Client: The target is a troponin C-like protein from Apocrita, possibly a single domain of it: SGEISFQDFCSLSSRFMEEDTDTEAMQQELREAFRLYDREGNGYITTDVFRDILHELDDALSPEELDMIIDEVDADGSGTVDFEEFMEVMTG

The starting nanobody, numbered sequentially along its chain: QVQLVESGGGLVQAGGSLRLSCAASGRDLRLFQMGWFRQAPGKEREFVAAILLLIGSTYYADSVKGRFTISRDNAKNTVYLQMNSLKPEDTAVYYCAARRGLLFSPSVSRWSYWGQGTQVTVSS

Predicted complex (target, then binder):
């Protein structure tokens, strides 16, 4: 895409702006990422899609490490992550 | 609530080593990052190292790469900073910090919980 990677995003945005601006830029990038993968506008992505997003962010993550993150995120076993859950897990 | 307690600071000669510890208490630390920041006199607090507790992914400031190693012991909810090849410019108060979330940020404002700090002094 024409957008910076999550790794670049984290490294660049925190140094440049005041607290609120950093947070707003990060949140906007994450919204765009979610919208890209939720093409039909359902308001959620599958845990398989979330797994792919995590791997794109850090290709050194092993399948086992990805499983650990997914299991923790999908504690209720739904197999999906809505936008609010996605944002909370990613940004805190 | 997360409470952080640092230990291990002290006086050391240049070229020497120290190991800092930070014990965390609180509920549900599985999606937290823990890390270290430092502040030298007259300077702003700066990022040193961080680790994602669930999977162990690590991040380092360029100035400490190759010399410092962050690690974790999840059974004790403790992170460690092994500091080798110390230089006088490493002299600072070192603060343990914690935040929830998978994304790394070196910005002080993104970290929610802070320890009281431990002094590291590296003499020439």
């Amino acid at each position: 895409s024409g957008e910076i990677s999550f790794q670049d995003f984290c490294s660049l945005s925190s140094r440049f702006m005041e607290e609120d601006t950093d947070t707003e830029a990060m949140q906007q990038e994450l919204r765009e990422a979610f919208r890209l993968y939720d093409r039909e506008g359902n308001g959620y992505i599958t845990t398989d899609v979330f797994r792919d997003i995590l791997h794109e962010l850090d290709d050194a993550l092993s399948p086992e490490e990805l499983d650990m993150i997914i299991d923790e995120v999908d504690a209720d076993g739904s197999g999906t992550v809505d936008f609010e859950e996605f944002m909370e897990v990613m940004t805190g | 609530q997360v409470q952080l307690v640092e230990s291990g600071g002290g006086l050391v000669q240049a070229g020497g080593s120290l190991r800092l510890s930070c014990a965390a208490s609180g509920r549900d630390l599985r999606l937290f990052q823990m890390g270290w920041f430092r502040q030298a006199p007259g300077k702003e607090r700066e990022f040193v190292a961080a680790i994602l507790l669930l999977i162990g992914s690590t991040y380092y400031a360029d100035s400490v790469k190759g010399r410092f190693t962050i690690s974790r012991d999840n059974a004790k909810n403790t992170v460690y900073l092994q500091m080798n090849s110390l230089k006088p410019e490493d002299t600072a108060v070192y603060y343990c910090a914690a935040r929830r979330g998978l994304l790394f940020s070196p910005s002080v404002s993104r970290w929610s919980y802070w320890g009281q700090g431990t002094q590291v002094t590296v003499s020439s």

Consultant: Every structure and outcome here is predicted, with no binding measurements behind it.

Client: The first candidate is Y59H, in the binder's CDR2, where the tyrosine has no steady target contact. Is the variant predicted to hold on more tightly?

Consultant: Seemingly yes, so it becomes the parent sequence. The modelled pose shifts, but H59 has no steady contact either, leaving the gain unexplained.

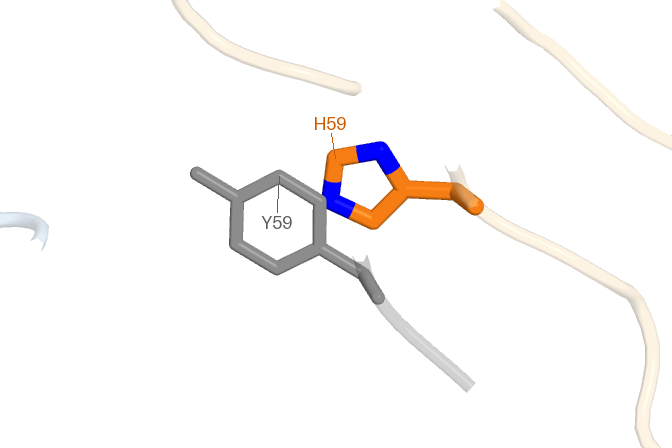
Y59H, with no target residue close enough to draw; close-ups show old side chains in gray, new ones in orange and target residues in blue. In every panel, a dashed line is a polar contact in that particular model; the text follows the consensus of the predictions, so the two can differ.

Client: In CDR3, L103 lies against target M17 and M90 and hydrogen-bonds to M90, backbone to backbone. Would L103P hurt predicted binding?

Consultant: Yes, it's predicted to hurt badly, and no reliable pose emerges. Proline lacks an amide hydrogen and constrains the loop, which could disrupt that backbone pairing.

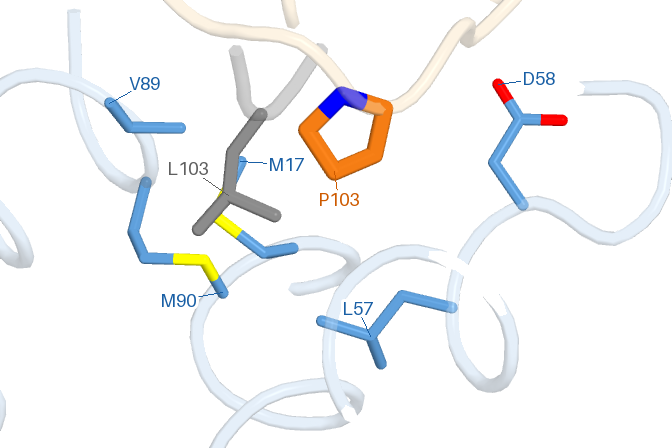
L103P with target M17, L57, D58, V89 and M90.

Client: L31 in CDR1 touches target E72, while in CDR3, R100 forms a salt bridge with target E88 and F104 grazes M17. What would you expect from L31I+R100K+F104Y?

Consultant: Probably much weaker binding, with no dependable placement predicted. The mutations look conservative, but they alter branching, reach and polarity together, so I can't single out a cause.

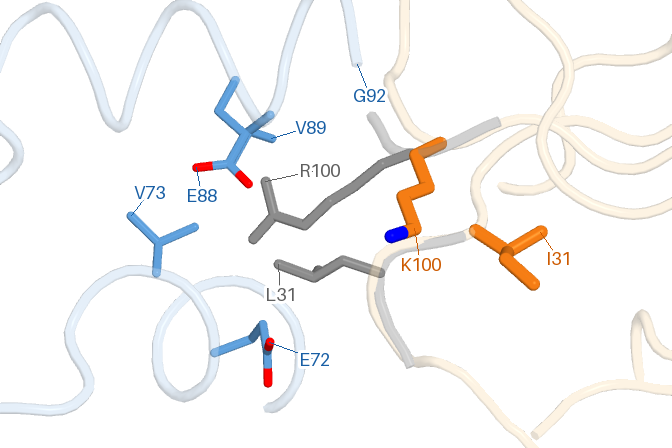
R100K and L31I with target E72, V73, E88, V89 and G92.

Client: S105 in CDR3 only brushes target M17. Would S105I be predicted to bind weaker than the parent sequence, or stronger?

Consultant: Weaker, most likely. Isoleucine just skims target M17 and T91, so it seems to add hydrophobic bulk without finding anywhere to bury it.

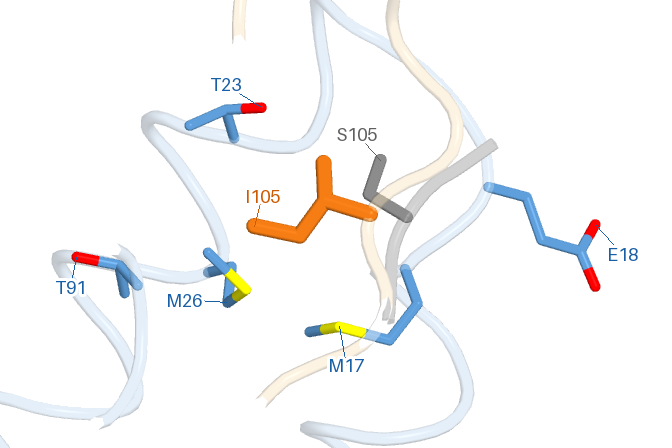
S105I with target M17, E18, T23, M26 and T91.

Client: L102 in CDR3 rests on target V89 and makes backbone hydrogen bonds with V89 and M90. Is L102A expected to hold on more tightly?

Consultant: Seemingly not; its modelled grip loosens, and the pose becomes uncertain. Alanine can make the same backbone bonds, so leucine's hydrophobic side chain probably helps seat the loop.

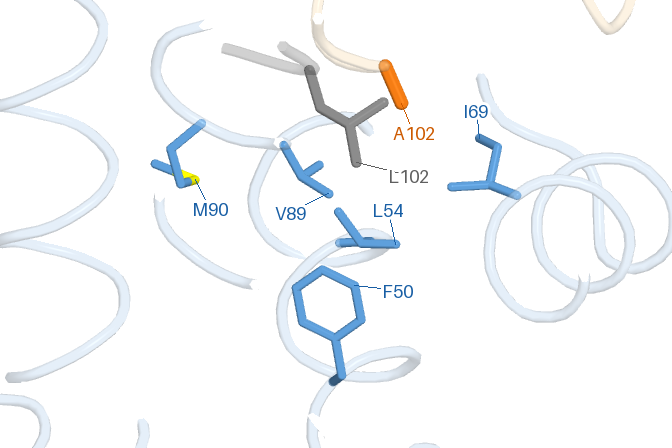
L102A with target F50, L54, I69, V89 and M90.

Client: L29 in CDR1 makes no lasting contact with the target. Would L29S hurt?

Consultant: No, it should help, actually, and this becomes the parent sequence. S29 only grazes target E72, but the pose shifts. Binder R30 and F32 now meet target V89, and binder L52 meets M17, while R30 and L31 give up their contacts with E72. The benefit may come from this repositioning.

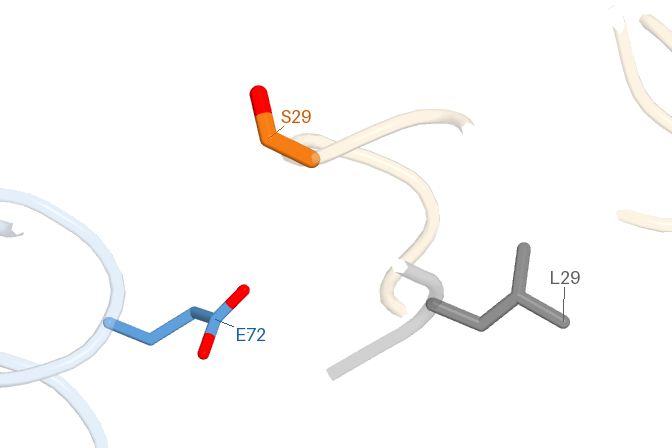
L29S near target E72, with the old binder laid onto the new pose.

Client: Binder L102 now contacts target F16 and V89, and L103 contacts F16, T21, D22 and M90. F104 lies against target M17, E19 and D20, pairing its backbone with F16, T21 and D22. What might L102V+L103A+F104M do?

Consultant: Probably weaken binding sharply; no credible complex is predicted. Shortening both leucines and removing the aromatic ring plausibly strips away much of CDR3's packing, though their shares can't be separated.

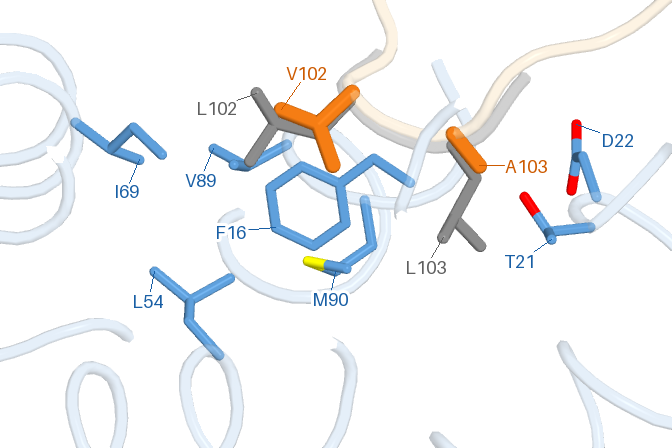
L102V and L103A laid onto the earlier pose, with target F16, T21, D22, L54, I69, V89 and M90.

Client: S29 grazes target E72, and L52 in CDR2 sits against target F16 and M17. H59 now touches target M17, E18 and E19, hydrogen-bonding to M17's backbone. Would S29L+L52N+H59Y be expected to bind weaker or stronger?

Consultant: Far weaker, most likely, with no trustworthy pose. This undoes both earlier gains and puts a polar asparagine against two hydrophobic side chains; any of these could contribute.

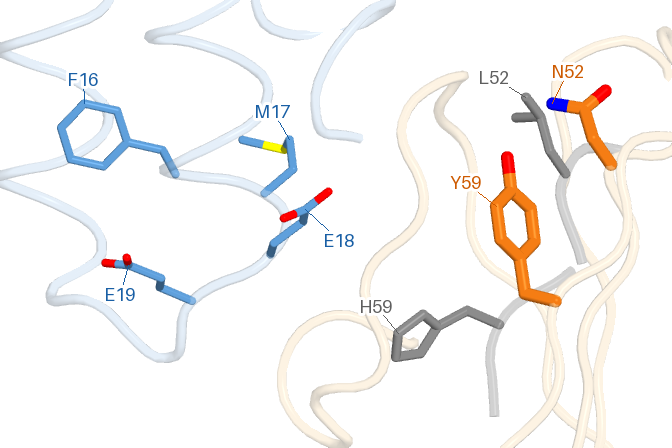
H59Y and L52N with target F16, M17, E18 and E19.

Client: The binder's L54, in CDR2, nestles against target I69 and E72. Is L54F predicted to grip more tightly?

Consultant: Seemingly not; its computed grip loosens greatly, and its position is unresolved. Phenylalanine is also hydrophobic, so this helix surface may require leucine's size and shape.

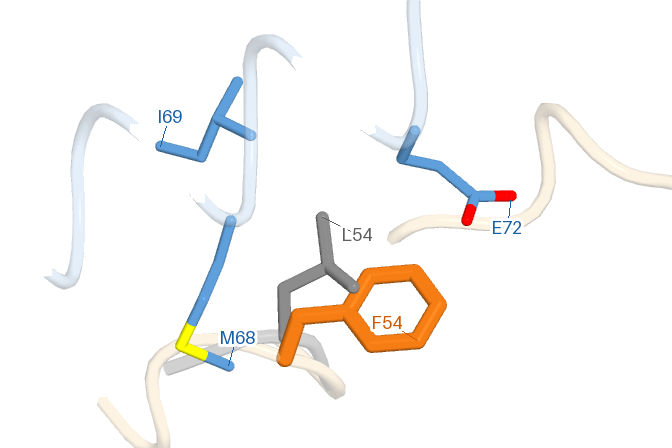
L54F laid onto the earlier pose, with target M68, I69 and E72.

Client: R30 in CDR1 hydrogen-bonds to the backbone of target V73 and leans on E88 and V89. Would R30S hurt?

Consultant: Yes, it's predicted to hurt severely, leaving no convincing pose. Serine presumably can't span those residues, and it removes a positive charge from an acidic neighborhood.

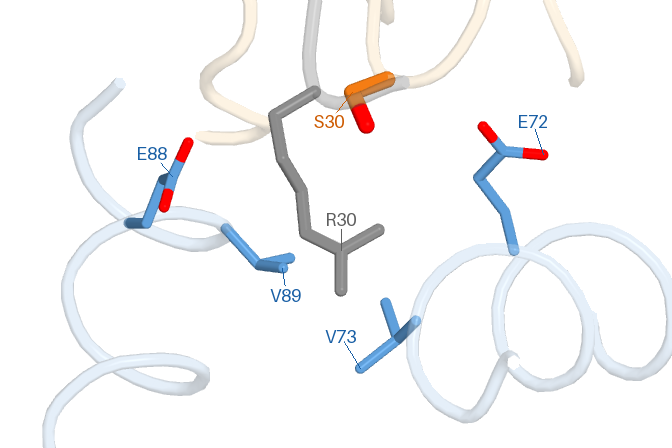
R30S with target E72, V73, E88 and V89.

Client: What would you expect from H59Y alone, given the histidine's hydrogen bond to target M17 and its contacts with M17, E18 and E19?

Consultant: Probably much weaker binding, without a reliable modelled pose. This reversal alone is enough to do the damage. Histidine's smaller ring likely fits against this target loop and bonds to it in a way tyrosine can't.

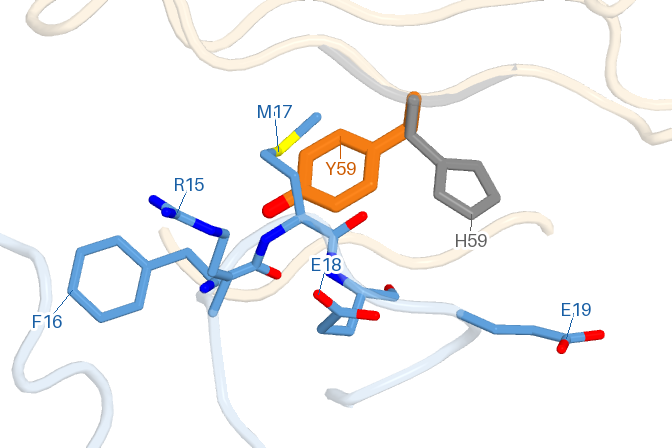
H59Y laid onto the earlier pose, with target R15, F16, M17, E18 and E19.

Client: R99 in CDR3 forms a salt bridge with target D22 and a hydrogen bond to T91's backbone. Would R99S be predicted to bind weaker or stronger?

Consultant: Much weaker, most likely. Serine only brushes target G92, and the pose shifts. Binder L54 and L103 pick up target M68 and L57, respectively, but R30 and F32 lose V89, and L52 loses M17. A long, positive side chain here appears to anchor the wider arrangement.

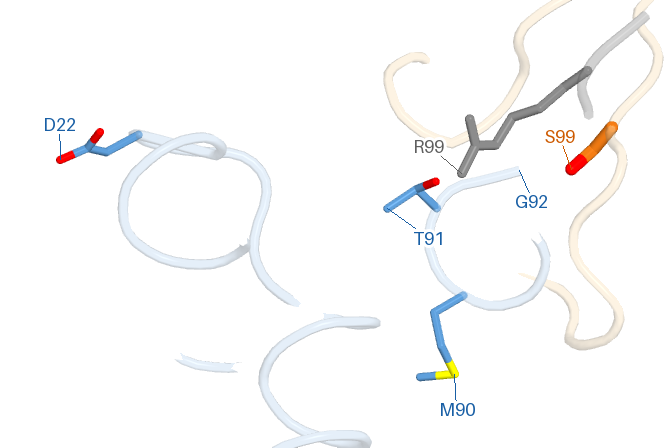
R99S with target D22, M90, T91 and G92.

Client: G101 in CDR3 lightly touches the target's end, from E88 through G92. Is G101L expected to hold on more tightly?

Consultant: Seemingly not; its predicted grip loosens drastically, and no clear pose remains. There may be no room for leucine, or the loop may need a backbone shape that favors glycine.

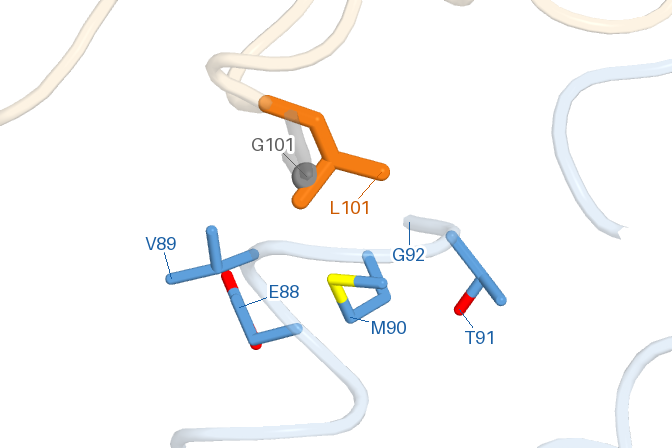
G101L with target E88, V89, M90, T91 and G92.

Client: S57 in CDR2 sits against target M17. Would S57G hurt?

Consultant: Yes, it's predicted to hurt a great deal, with no dependable placement. One small contact hardly explains that much, though glycine might also make CDR2 too flexible.

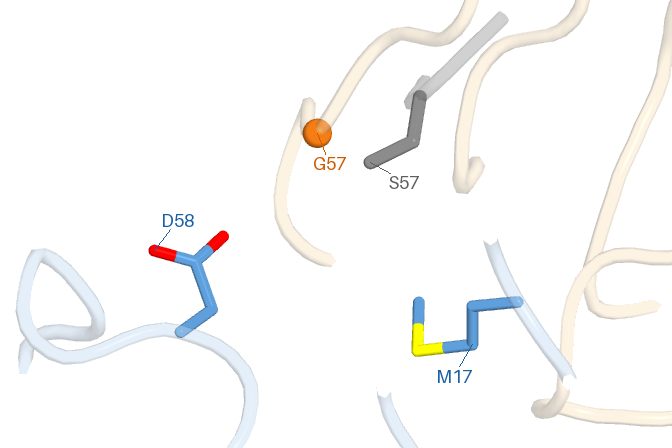
S57G with target M17 and D58.

Client: Binder L54 contacts target I69 and E72, T58 in CDR2 grazes M17, and F104 runs along the target's F16 to D22 loop with backbone hydrogen bonds. What would L54Q+T58I+F104P do?

Consultant: Probably weaken binding greatly; the complex can't be modelled with confidence. Proline removes an amide hydrogen and the aromatic ring, while glutamine puts a polar group beside target I69. Both are plausible causes, but no mutation is isolated.

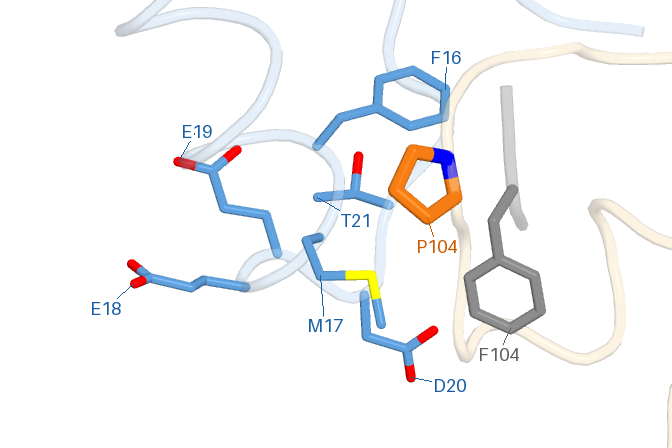
F104P with target F16, M17, E18, E19, D20 and T21.

Client: P106 in CDR3 rests against target D20. Would P106G be expected to bind weaker or stronger?

Consultant: Stronger, most likely, making it the parent sequence. The backbone of G106 now hydrogen-bonds to target D20. Glycine supplies the amide hydrogen proline lacks, and its flexibility may help the loop line up.

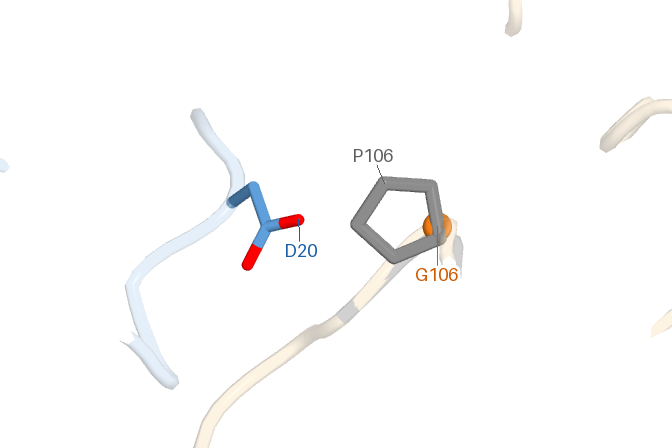
P106G with target D20.

Client: Neither D28 in CDR1 nor V108 in CDR3 steadily touches the target, whereas R99 engages target D22 and T91. Is D28T+R99K+V108E predicted to hold on more tightly?

Consultant: Seemingly yes, and it becomes the parent sequence. K99 keeps the D22 salt bridge and T91 hydrogen bond, and adds a bond to target G92's backbone. T28 and E108 make no steady contact. Binder R30 trades target V89 for a hydrogen bond and packing with E72, plus a salt bridge with E85, while H59 loses E18. Lysine apparently meets the need for positive charge, but the gain belongs to the three mutations together.

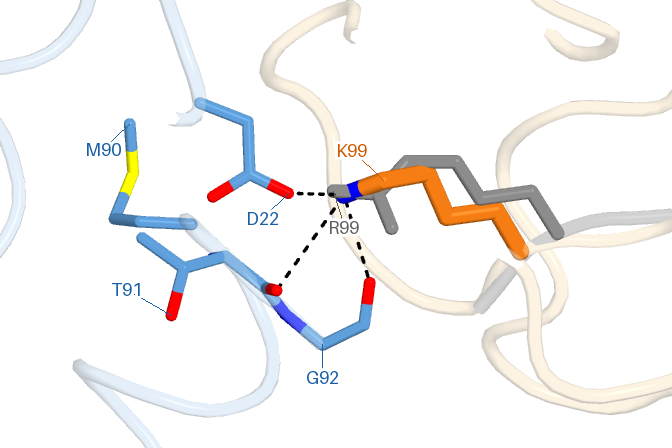
R99K with target D22, M90, T91 and G92.

Client: S105 now lightly touches target D20 and D22. Would S105R hurt?

Consultant: Yes, it's predicted to hurt badly, despite those nearby acids. The pose shifts and arginine only skims target M17. Binder R30 gains a hydrogen bond to V73's backbone, but L52 loses its M17 packing, H59 its M17 hydrogen bond, and K99 its D22 salt bridge. Together with S105I, this suggests bulk is unwelcome here. The parent sequence stays.

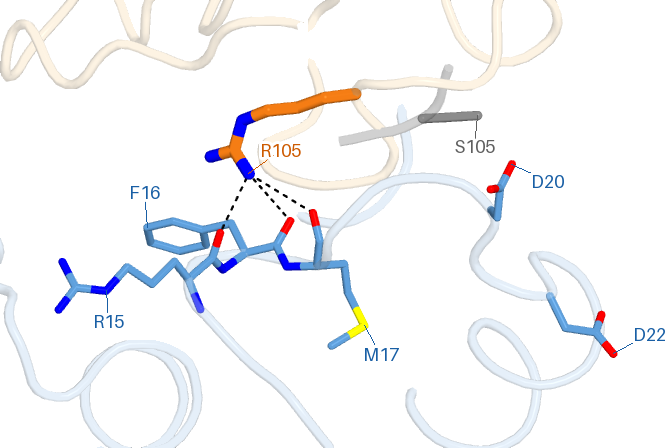
S105R with target R15, F16, M17, D20 and D22.

Client: Which design comes out best overall?

Consultant: The one carrying D28T+L29S+Y59H+R99K+P106G+V108E. It is predicted to bind far better than the start, with a confidently modelled interface: QVQLVESGGGLVQAGGSLRLSCAASGRTSRLFQMGWFRQAPGKEREFVAAILLLIGSTHYADSVKGRFTISRDNAKNTVYLQMNSLKPEDTAVYYCAAKRGLLFSGSESRWSYWGQGTQVTVSS

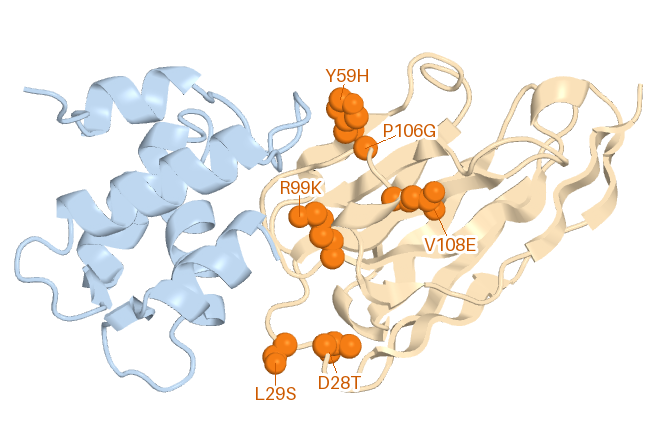
The final complex, with the target in pale blue, the binder in pale orange and side chains that differ from the start as orange spheres.

Client: So what does this target want from a binder?

Consultant: The predictions favor a CDR3 that pairs its backbone with both the target's F16 to D22 loop and its V89 to G92 end. Binder L102, L103 and F104 supply large hydrophobic side chains against target F16, M17, V89 and M90. Around them, glycine suits 101 and 106, and a small serine suits 105.

Long, positive side chains are favored at binder 99, facing target D22, and at 30, near E72 and E85. In CDR2, leucine at 54 fits against target I69, while L52, S57 and H59 gather around M17. Serine is preferred to leucine at binder 29, probably for its effect on the pose.

The predictions argue against proline at binder 103 or 106, bulk at 101 or 105, phenylalanine at 54, tyrosine at 59, and trimming 30, 57, 99 or 102 down to much smaller residues.